Researcher: The target is a bacterial peptidase S24/S26A/S26B/S26C domain-containing protein.

Target sequence: MGWATGHIAKLKGGETVIFRPRGGSMTGKIESGQLCTVEPIADLSALNVGDIVLCKVNGNEYLHLVKAIQGQRFQIGNNRGFINGWIGPSAIYGICTRVEA

Starting nanobody, numbered sequentially: QVQLVESGGGLVQAGDSLRLACAASGITDRIISTGWFRQAPGKEREYIARINSNGRFTYYADSVKGRYTISRDNAKNTAYLQMNSLKPEDTANYYCAADVLEEDSSGVELTNYWGQGTQVTVSS

Backbone model:
Amino acid sequence: MGWATGHIAKLKGGETVIFRPRGGSMTGKIESGQLCTVEPIADLSALNVGDIVLCKVNGNEYLHLVKAIQGQRFQIGNNRGFINGWIGPSAIYGICTRVEA
Amino acid sequence: QVQLVESGGGLVQAGDSLRLACAASGITDRIISTGWFRQAPGKEREYIARINSNGRFTYYADSVKGRYTISRDNAKNTAYLQMNSLKPEDTANYYCAADVLEEDSSGVELTNYWGQGTQVTVSS
Repeated sequence: MGWATGHIAKLKGGETVIFRPRGGSMTGKIESGQLCTVEPIADLSALNVGDIVLCKVNGNEYLHLVKAIQGQRFQIGNNRGFINGWIGPSAIYGICTRVEA
Repeated sequence: QVQLVESGGGLVQAGDSLRLACAASGITDRIISTGWFRQAPGKEREYIARINSNGRFTYYADSVKGRYTISRDNAKNTAYLQMNSLKPEDTANYYCAADVLEEDSSGVELTNYWGQGTQVTVSS
């Protein structure tokens, strides 16, 4: 039961979600409590380094940056220098396309 | 507070092309995505294509992949569906829909808006 479990279920069903994440791990790109719009992704080849994705790494749910892409492997990390790890496409559920107050 | 008006439908021959437009008016700066659905008589509505507001993320149903292209012109607040190599089974009423981010006194929510539809008829 992670903080994003309901959002992930909706994204898997093709629904866009909105929410206000808390915490400082994305400070500088997402301030705590800002409204984020996260859209489902059908084609992961559209992802770029620097995109912010809703994903799972080692069972934990994150709204974090794509730091590197190597084939179908995606390195995930926060905006404070921490690297969460490498994941495959099945662990990426949506892309943050809008951040606002 | 968004209105969607489809246009571009009509009667065409098998193999022809047709371009549908979905013009949005009202408070359009918070449209997140626009999609196309179709419904043939006696059948369930089919979700066929989607494009997000910045144009980077698209979806196509397998039934139309390779023949239909969705695009948008943000200056005109209009999404387009280019339909090529049309077949009689593409005959349907085509609807556009949009997800719109709206704020009211109880907070921010996503609201779906729908057009009234435009008929496409493909004769053999």

Modeller: All structures and binding outcomes here are computed, not measured.

Researcher: What is the predicted verdict on the binder mutations R to Q at position 30, S to L at position 33 and L to K at position 101?

Modeller: Strongly detrimental, with no reliable pose. In the parent, R30 in CDR1 forms a salt bridge with target E100, S33 grazes target E39, and L101 in CDR3 rests on target I18. Glutamine removes the charge pairing and lysine brings charge to a hydrophobic contact, so either could be responsible.

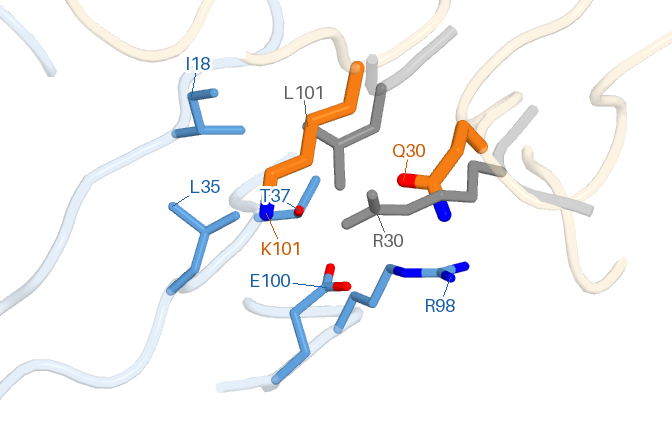
L to K at 101 and R to Q at 30, overlaid on the parent's pose near target I18 and E100, with old side chains gray, new ones orange and target residues blue. Here and below, any dashes link polar atoms that lie close in one sampled model; some don't hold up in repeat predictions, and the text doesn't count them.

Researcher: Tell me whether D to E at position 29 with R to Y at position 50 affects binding.

Modeller: It seems to: predicted binding weakens sharply, leaving no trustworthy pose. Binder D29 only brushes target R98, but R50 in CDR2 hydrogen-bonds to target T16 and pairs with target E39. Uncharged tyrosine cannot keep that salt bridge, making it the likelier cause.

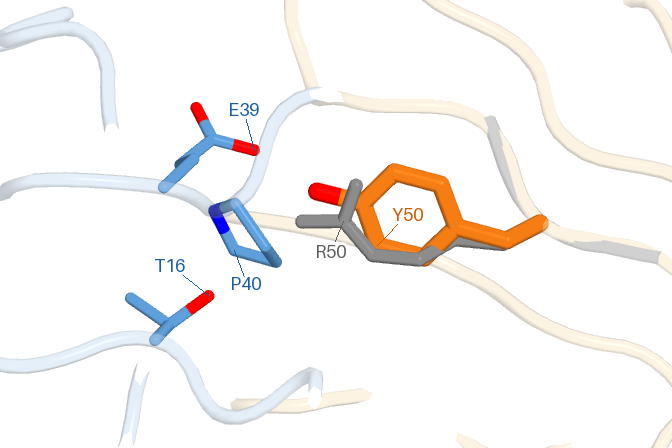
R to Y at 50, overlaid near target T16 and E39.

Researcher: Briefly describe the consequence of R to K at position 56 with F to E at position 57.

Modeller: A steep predicted decline, without a dependable pose. In CDR2, R56 bonds to the target's A46 backbone and pairs with its D51, while F57 lies against target I41, A46 and I95. Glutamate probably suits that greasy patch poorly, and lysine offers fewer hydrogen-bonding options than arginine.

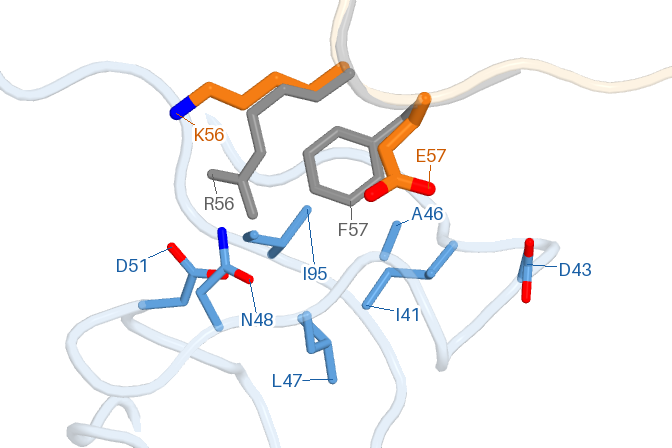
F to E at 57 and R to K at 56, overlaid near target A46, D51 and I95.

Researcher: Does L to I at position 101 with L to D at position 110 improve binding, or is it a liability?

Modeller: It's a major predicted liability, and the pose becomes uncertain. Both CDR3 leucines touch target I18, and L110 also covers target T16 and V17. Burying aspartate against that strand is likely costly, though isoleucine's different branching may matter too.

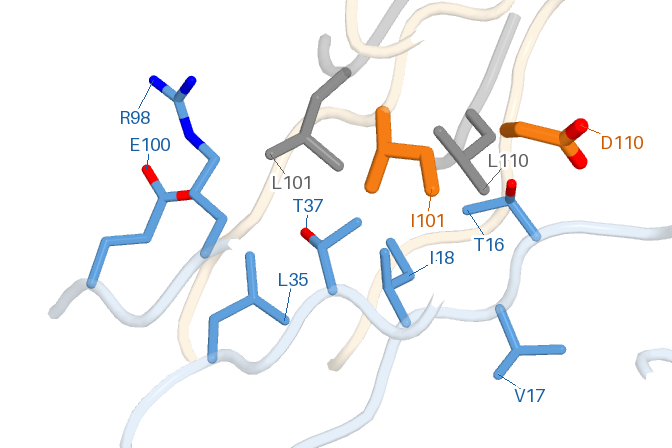
L to D at 110 and L to I at 101, overlaid near target T16, V17 and I18.

Researcher: Can I to L at position 32, F to Q at position 57 and L to D at position 110 be regarded as beneficial?

Modeller: No, they are predicted to be highly detrimental, with no settled pose. Binder I32 fits against target T37, E39 and R98, and leucine changes its shape. The other mutations make hydrophobic contact residues polar, which plausibly costs more.

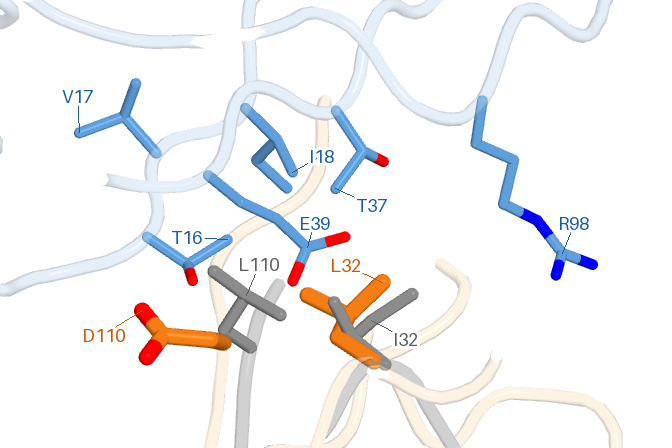
L to D at 110 and I to L at 32, overlaid near target I18, T37 and E39.

Researcher: Is the variant with D to Y at position 29 and R to F at position 56 predicted to be the better binder?

Modeller: No, predicted far worse, with no credible placement. Binder D29 makes little contact, whereas phenylalanine can reproduce neither R56's salt bridge to target D51 nor its bond to the target's A46 backbone. That loss is the likelier explanation.

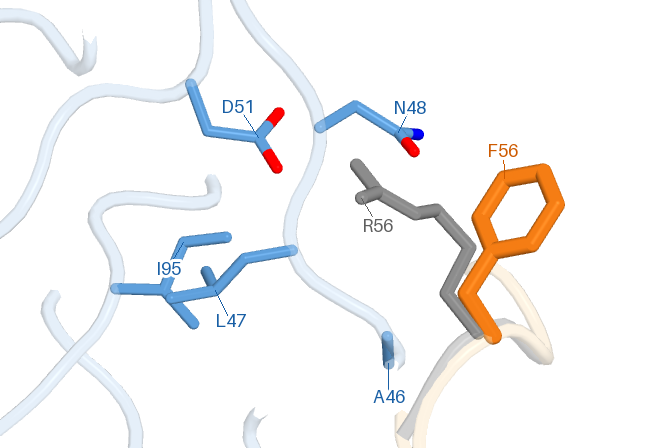
R to F at 56, overlaid near target A46 and D51.

Researcher: Verdict on D to G at position 29, R to L at position 30 and I to L at position 32?

Modeller: Severely detrimental in the prediction, which finds no reliable pose. Leucine at 30 gives up the charge that pairs with target E100, while glycine may loosen CDR1 and leucine at 32 may fit target T37 differently. Their effects cannot be separated.

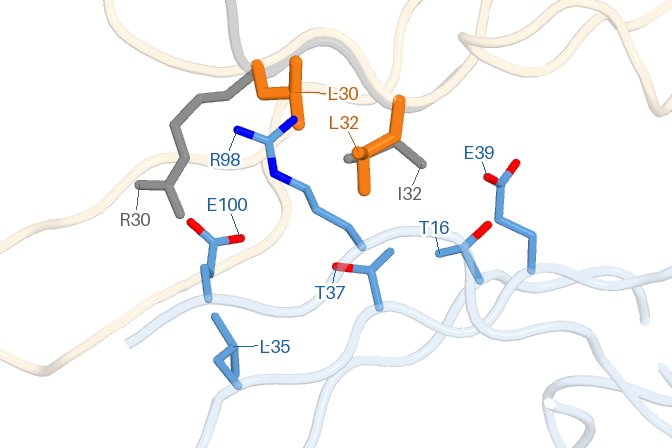
I to L at 32 and R to L at 30, overlaid near target T37, R98 and E100.

Researcher: Does S to N at position 33 with D to T at position 104 affect binding?

Modeller: It seems to: predicted binding improves, and this variant becomes the parent. Where serine barely reaches target E39, the longer asparagine hydrogen-bonds to target T16. That bond plausibly helps, though position 104, without a steady contact either way, could contribute indirectly.

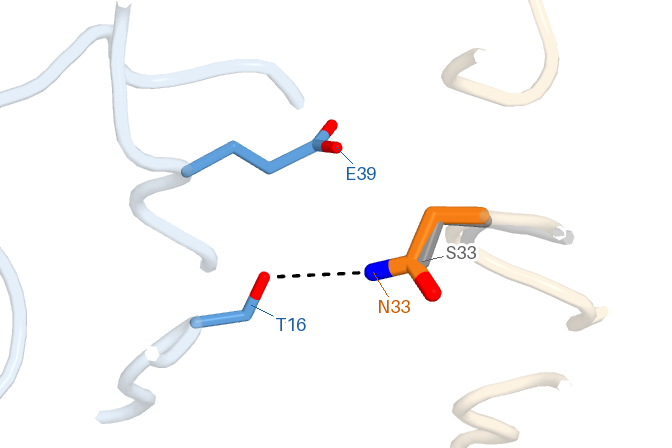
S to N at 33, beside target T16 and E39.

Researcher: What follows from T to I at position 28, N to H at position 33 and F to Y at position 57?

Modeller: A large predicted decline, and an uncertain pose. Binder T28 has no lasting contact. Histidine may disrupt N33's bond to target T16, and tyrosine adds a hydroxyl to a ring that now rests on target A46, I95 and T97.

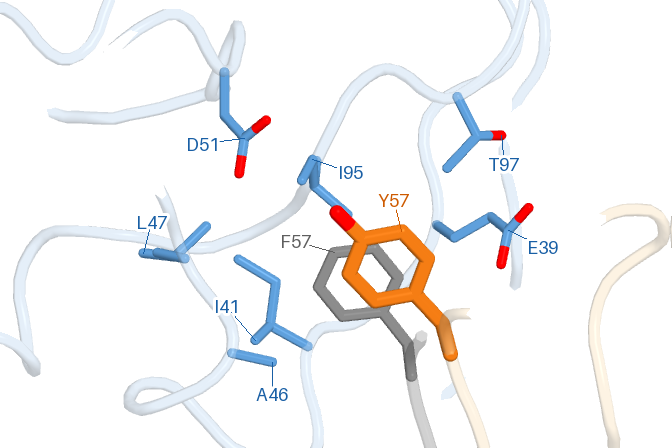
F to Y at 57, beside target A46, I95 and T97.

Researcher: Is L to S at position 101 with V to I at position 108 an improvement or a liability?

Modeller: A serious predicted liability. Binder L101 lies against target I18 and R98, whereas serine only skims target E100. Isoleucine at 108 keeps valine's contact with target L35. Elsewhere, binder F57 regains target I41 and binder Y59 leaves target A42. Losing leucine's nonpolar bulk seems the main cost.

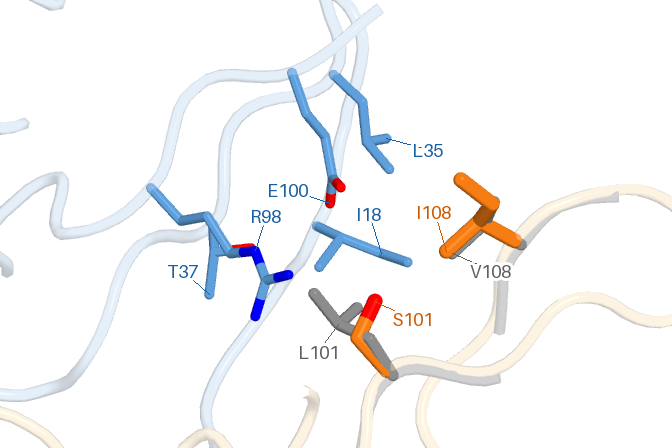
V to I at 108 and L to S at 101, beside target I18, L35 and R98.

Researcher: Can R to V at position 56 with F to H at position 57 be considered beneficial?

Modeller: No, it is predicted to be very detrimental, with no dependable pose. Valine cannot pair with target D51, and histidine offers a smaller, more polar ring to target A46 and I95. Both probably weaken CDR2's hold.

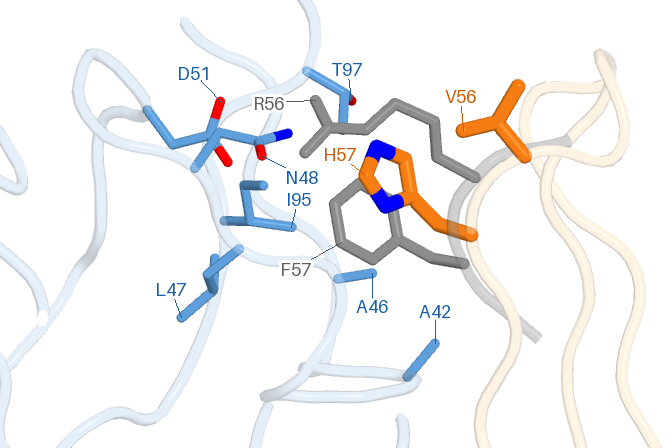
F to H at 57 and R to V at 56, beside target A46, D51 and I95.

Researcher: Is the variant with F to V at position 57, D to N at position 99 and V to L at position 108 predicted to bind better?

Modeller: No, far worse, and its placement is unresolved. Binder D99 hardly contacts target T16, and leucine keeps position 108 nonpolar beside target L35. Valine may be too small to cover F57's patch, suggesting that hydrophobicity alone is insufficient there.

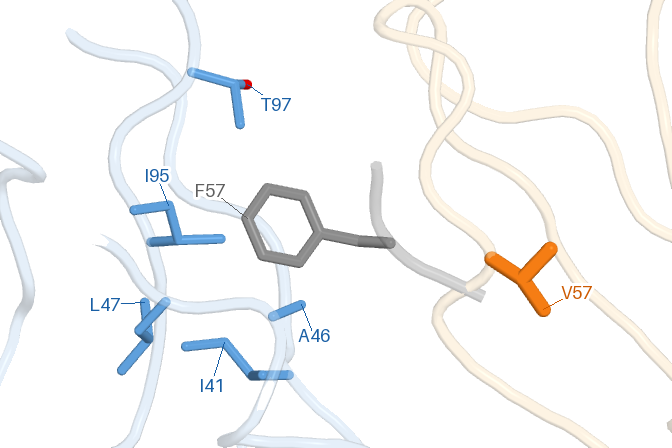
F to V at 57, overlaid near target A46, I95 and T97.

Researcher: Verdict on N to T at position 52 with D to L at position 99?

Modeller: Beneficial in the prediction, so this is the new parent. Threonine still touches target E39 but loses asparagine's hydrogen bond to it, while leucine settles against target T16, which aspartate only grazes. Binder N33 switches its bond from target T16 to E39. The binder's D29 backbone now bonds to target R98, and its R30 leans on that residue too. Binder R50 and L110 lose contact with target P40 and V17, respectively. Better packing and rearranged bonds may outweigh those losses, but neither mutation is isolated.

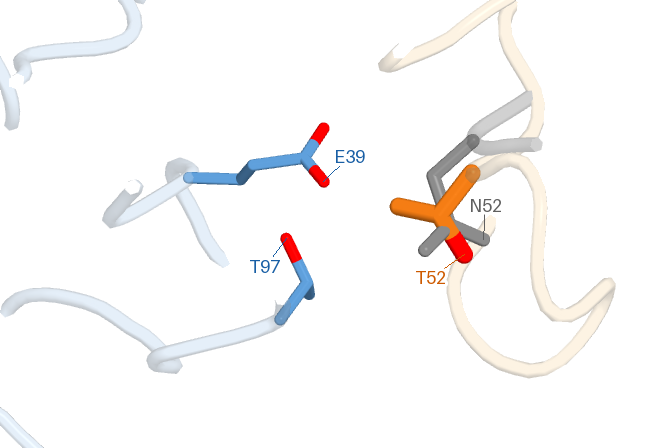
N to T at 52, beside target E39 and T97.

Researcher: Tell me whether V to P at position 108 with T to Y at position 111 changes binding.

Modeller: It seems to: predicted binding falls greatly, with no trustworthy pose. Binder V108 touches target L35, and T111 has no steady partner. These contacts don't explain the result, though the combination might reshape CDR3.

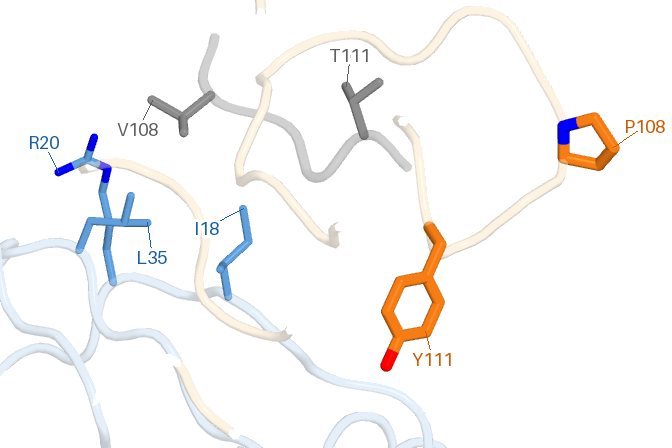
V to P at 108 and T to Y at 111, overlaid near target I18 and L35.

Researcher: Sum up the effect of F to R at position 57 with L to M at position 101.

Modeller: A sharp predicted decline, without a settled pose. Binder F57 now nestles against target I41, A46, L47 and I95, a nonpolar setting likely to disfavor arginine. Methionine is a milder replacement for L101, currently against target L35.

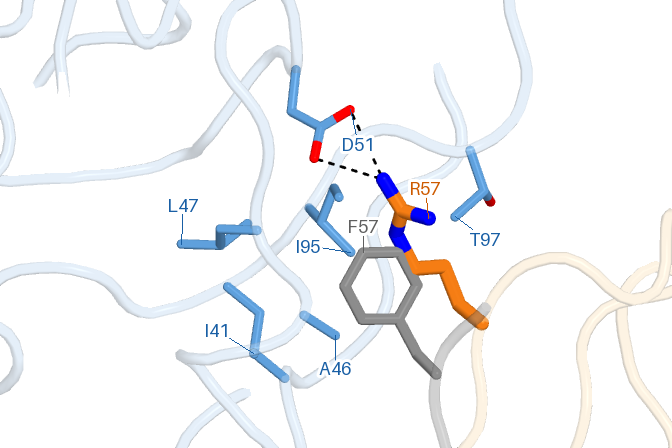
F to R at 57, beside target I41, A46, L47 and I95.

Researcher: Does R to Q at position 30 with F to N at position 57 help or hinder?

Modeller: It is predicted to hinder badly, leaving the pose uncertain. Glutamine forfeits the salt bridge to target E100, and small, polar asparagine probably cannot replace the ring against target I41 and I95.

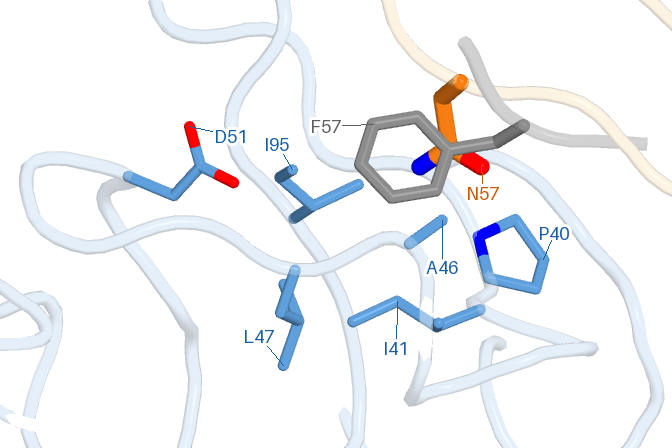
F to N at 57, beside target I41, L47 and I95.

Researcher: Can N to S at position 54, V to P at position 108 and E to T at position 109 count as beneficial?

Modeller: No, they are predicted to be about neutral, so the parent stays. Proline reaches target I18 as well as L35, and threonine, like glutamate, merely brushes target I18. Serine loses a faint contact with target T97, and binder R30 stops resting on target R98. Proline is thus tolerated here, casting suspicion on tyrosine at 111 in the earlier pairing.

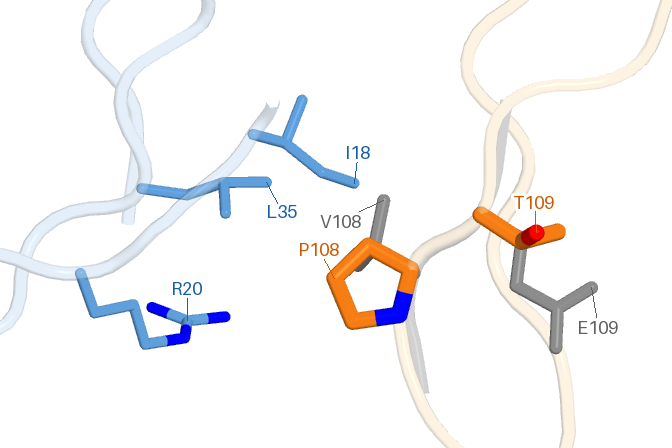
V to P at 108 and E to T at 109, beside target I18 and L35.

Researcher: Is R to N at position 30 with R to K at position 56 predicted to bind better?

Modeller: No, much worse. Asparagine loses the salt bridge to target E100 and scarcely meets target R98, although it removes a like-charge pairing there. Lysine keeps the bridge to target D51 but loses the bond to the target's A46 backbone. Arginine's reach and hydrogen bonding may therefore matter alongside its charge.

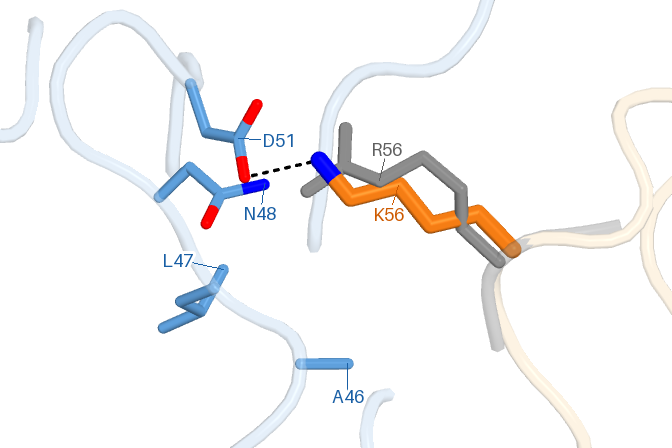
R to K at 56, beside target A46 and D51.

Researcher: Verdict on E to D at position 103, V to P at position 108 and E to T at position 109?

Modeller: Predicted beneficial, and all are kept. Proline again spans target I18 and L35, position 109 still grazes target I18, and binder N33 regains its bond to target T16. Position 103 has no steady contact before or after. Compared with the neutral variant, this one keeps N54 and adds D103, and either could account for the difference.

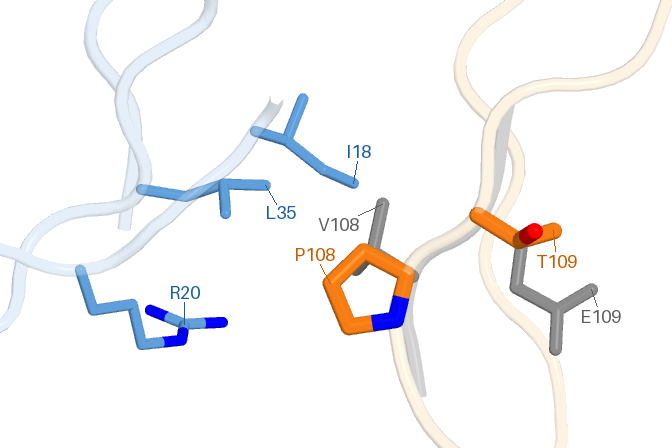
V to P at 108 and E to T at 109, beside target I18, R20 and L35.

Researcher: Which design is best overall?

Modeller: This last variant, predicted to bind far better than the start, with a confidently modelled interface. It carries the new residues N33, T52, L99, D103, T104, P108 and T109.

Final sequence: QVQLVESGGGLVQAGDSLRLACAASGITDRIINTGWFRQAPGKEREYIARITSNGRFTYYADSVKGRYTISRDNAKNTAYLQMNSLKPEDTANYYCAALVLEDTSSGPTLTNYWGQGTQVTVSS

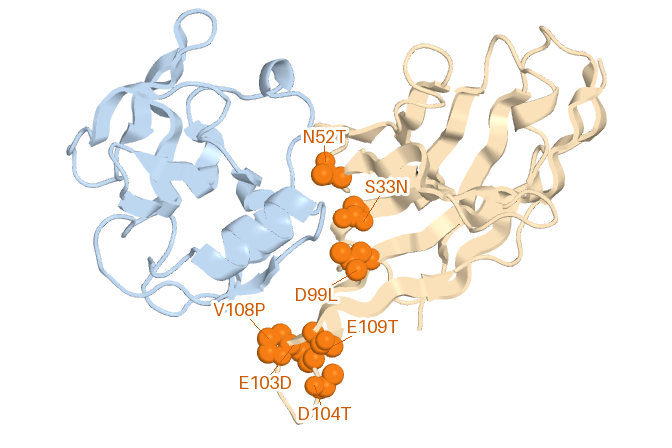
The final complex, with the target pale blue, the binder pale orange and side chains that differ from the start as orange spheres.

Researcher: What does this target want from a binder?

Modeller: The predictions favor nonpolar side chains on its hydrophobic patches. Binder F57 covers target I41, A46, L47 and I95, while binder L99, L101, P108 and L110 cover target T16 to I18 and L35. Around these, they favor arginines at binder positions 30 and 56 for target E100 and D51, and I32, N33 and T52 around target E39, with N33 also bonding to target T16.

They disfavor replacing F57, even with tyrosine, swapping out R30, R50 or R56, and putting polar or charged residues at 101 or 110. Since every variant combines mutations, these position-by-position preferences remain inferences.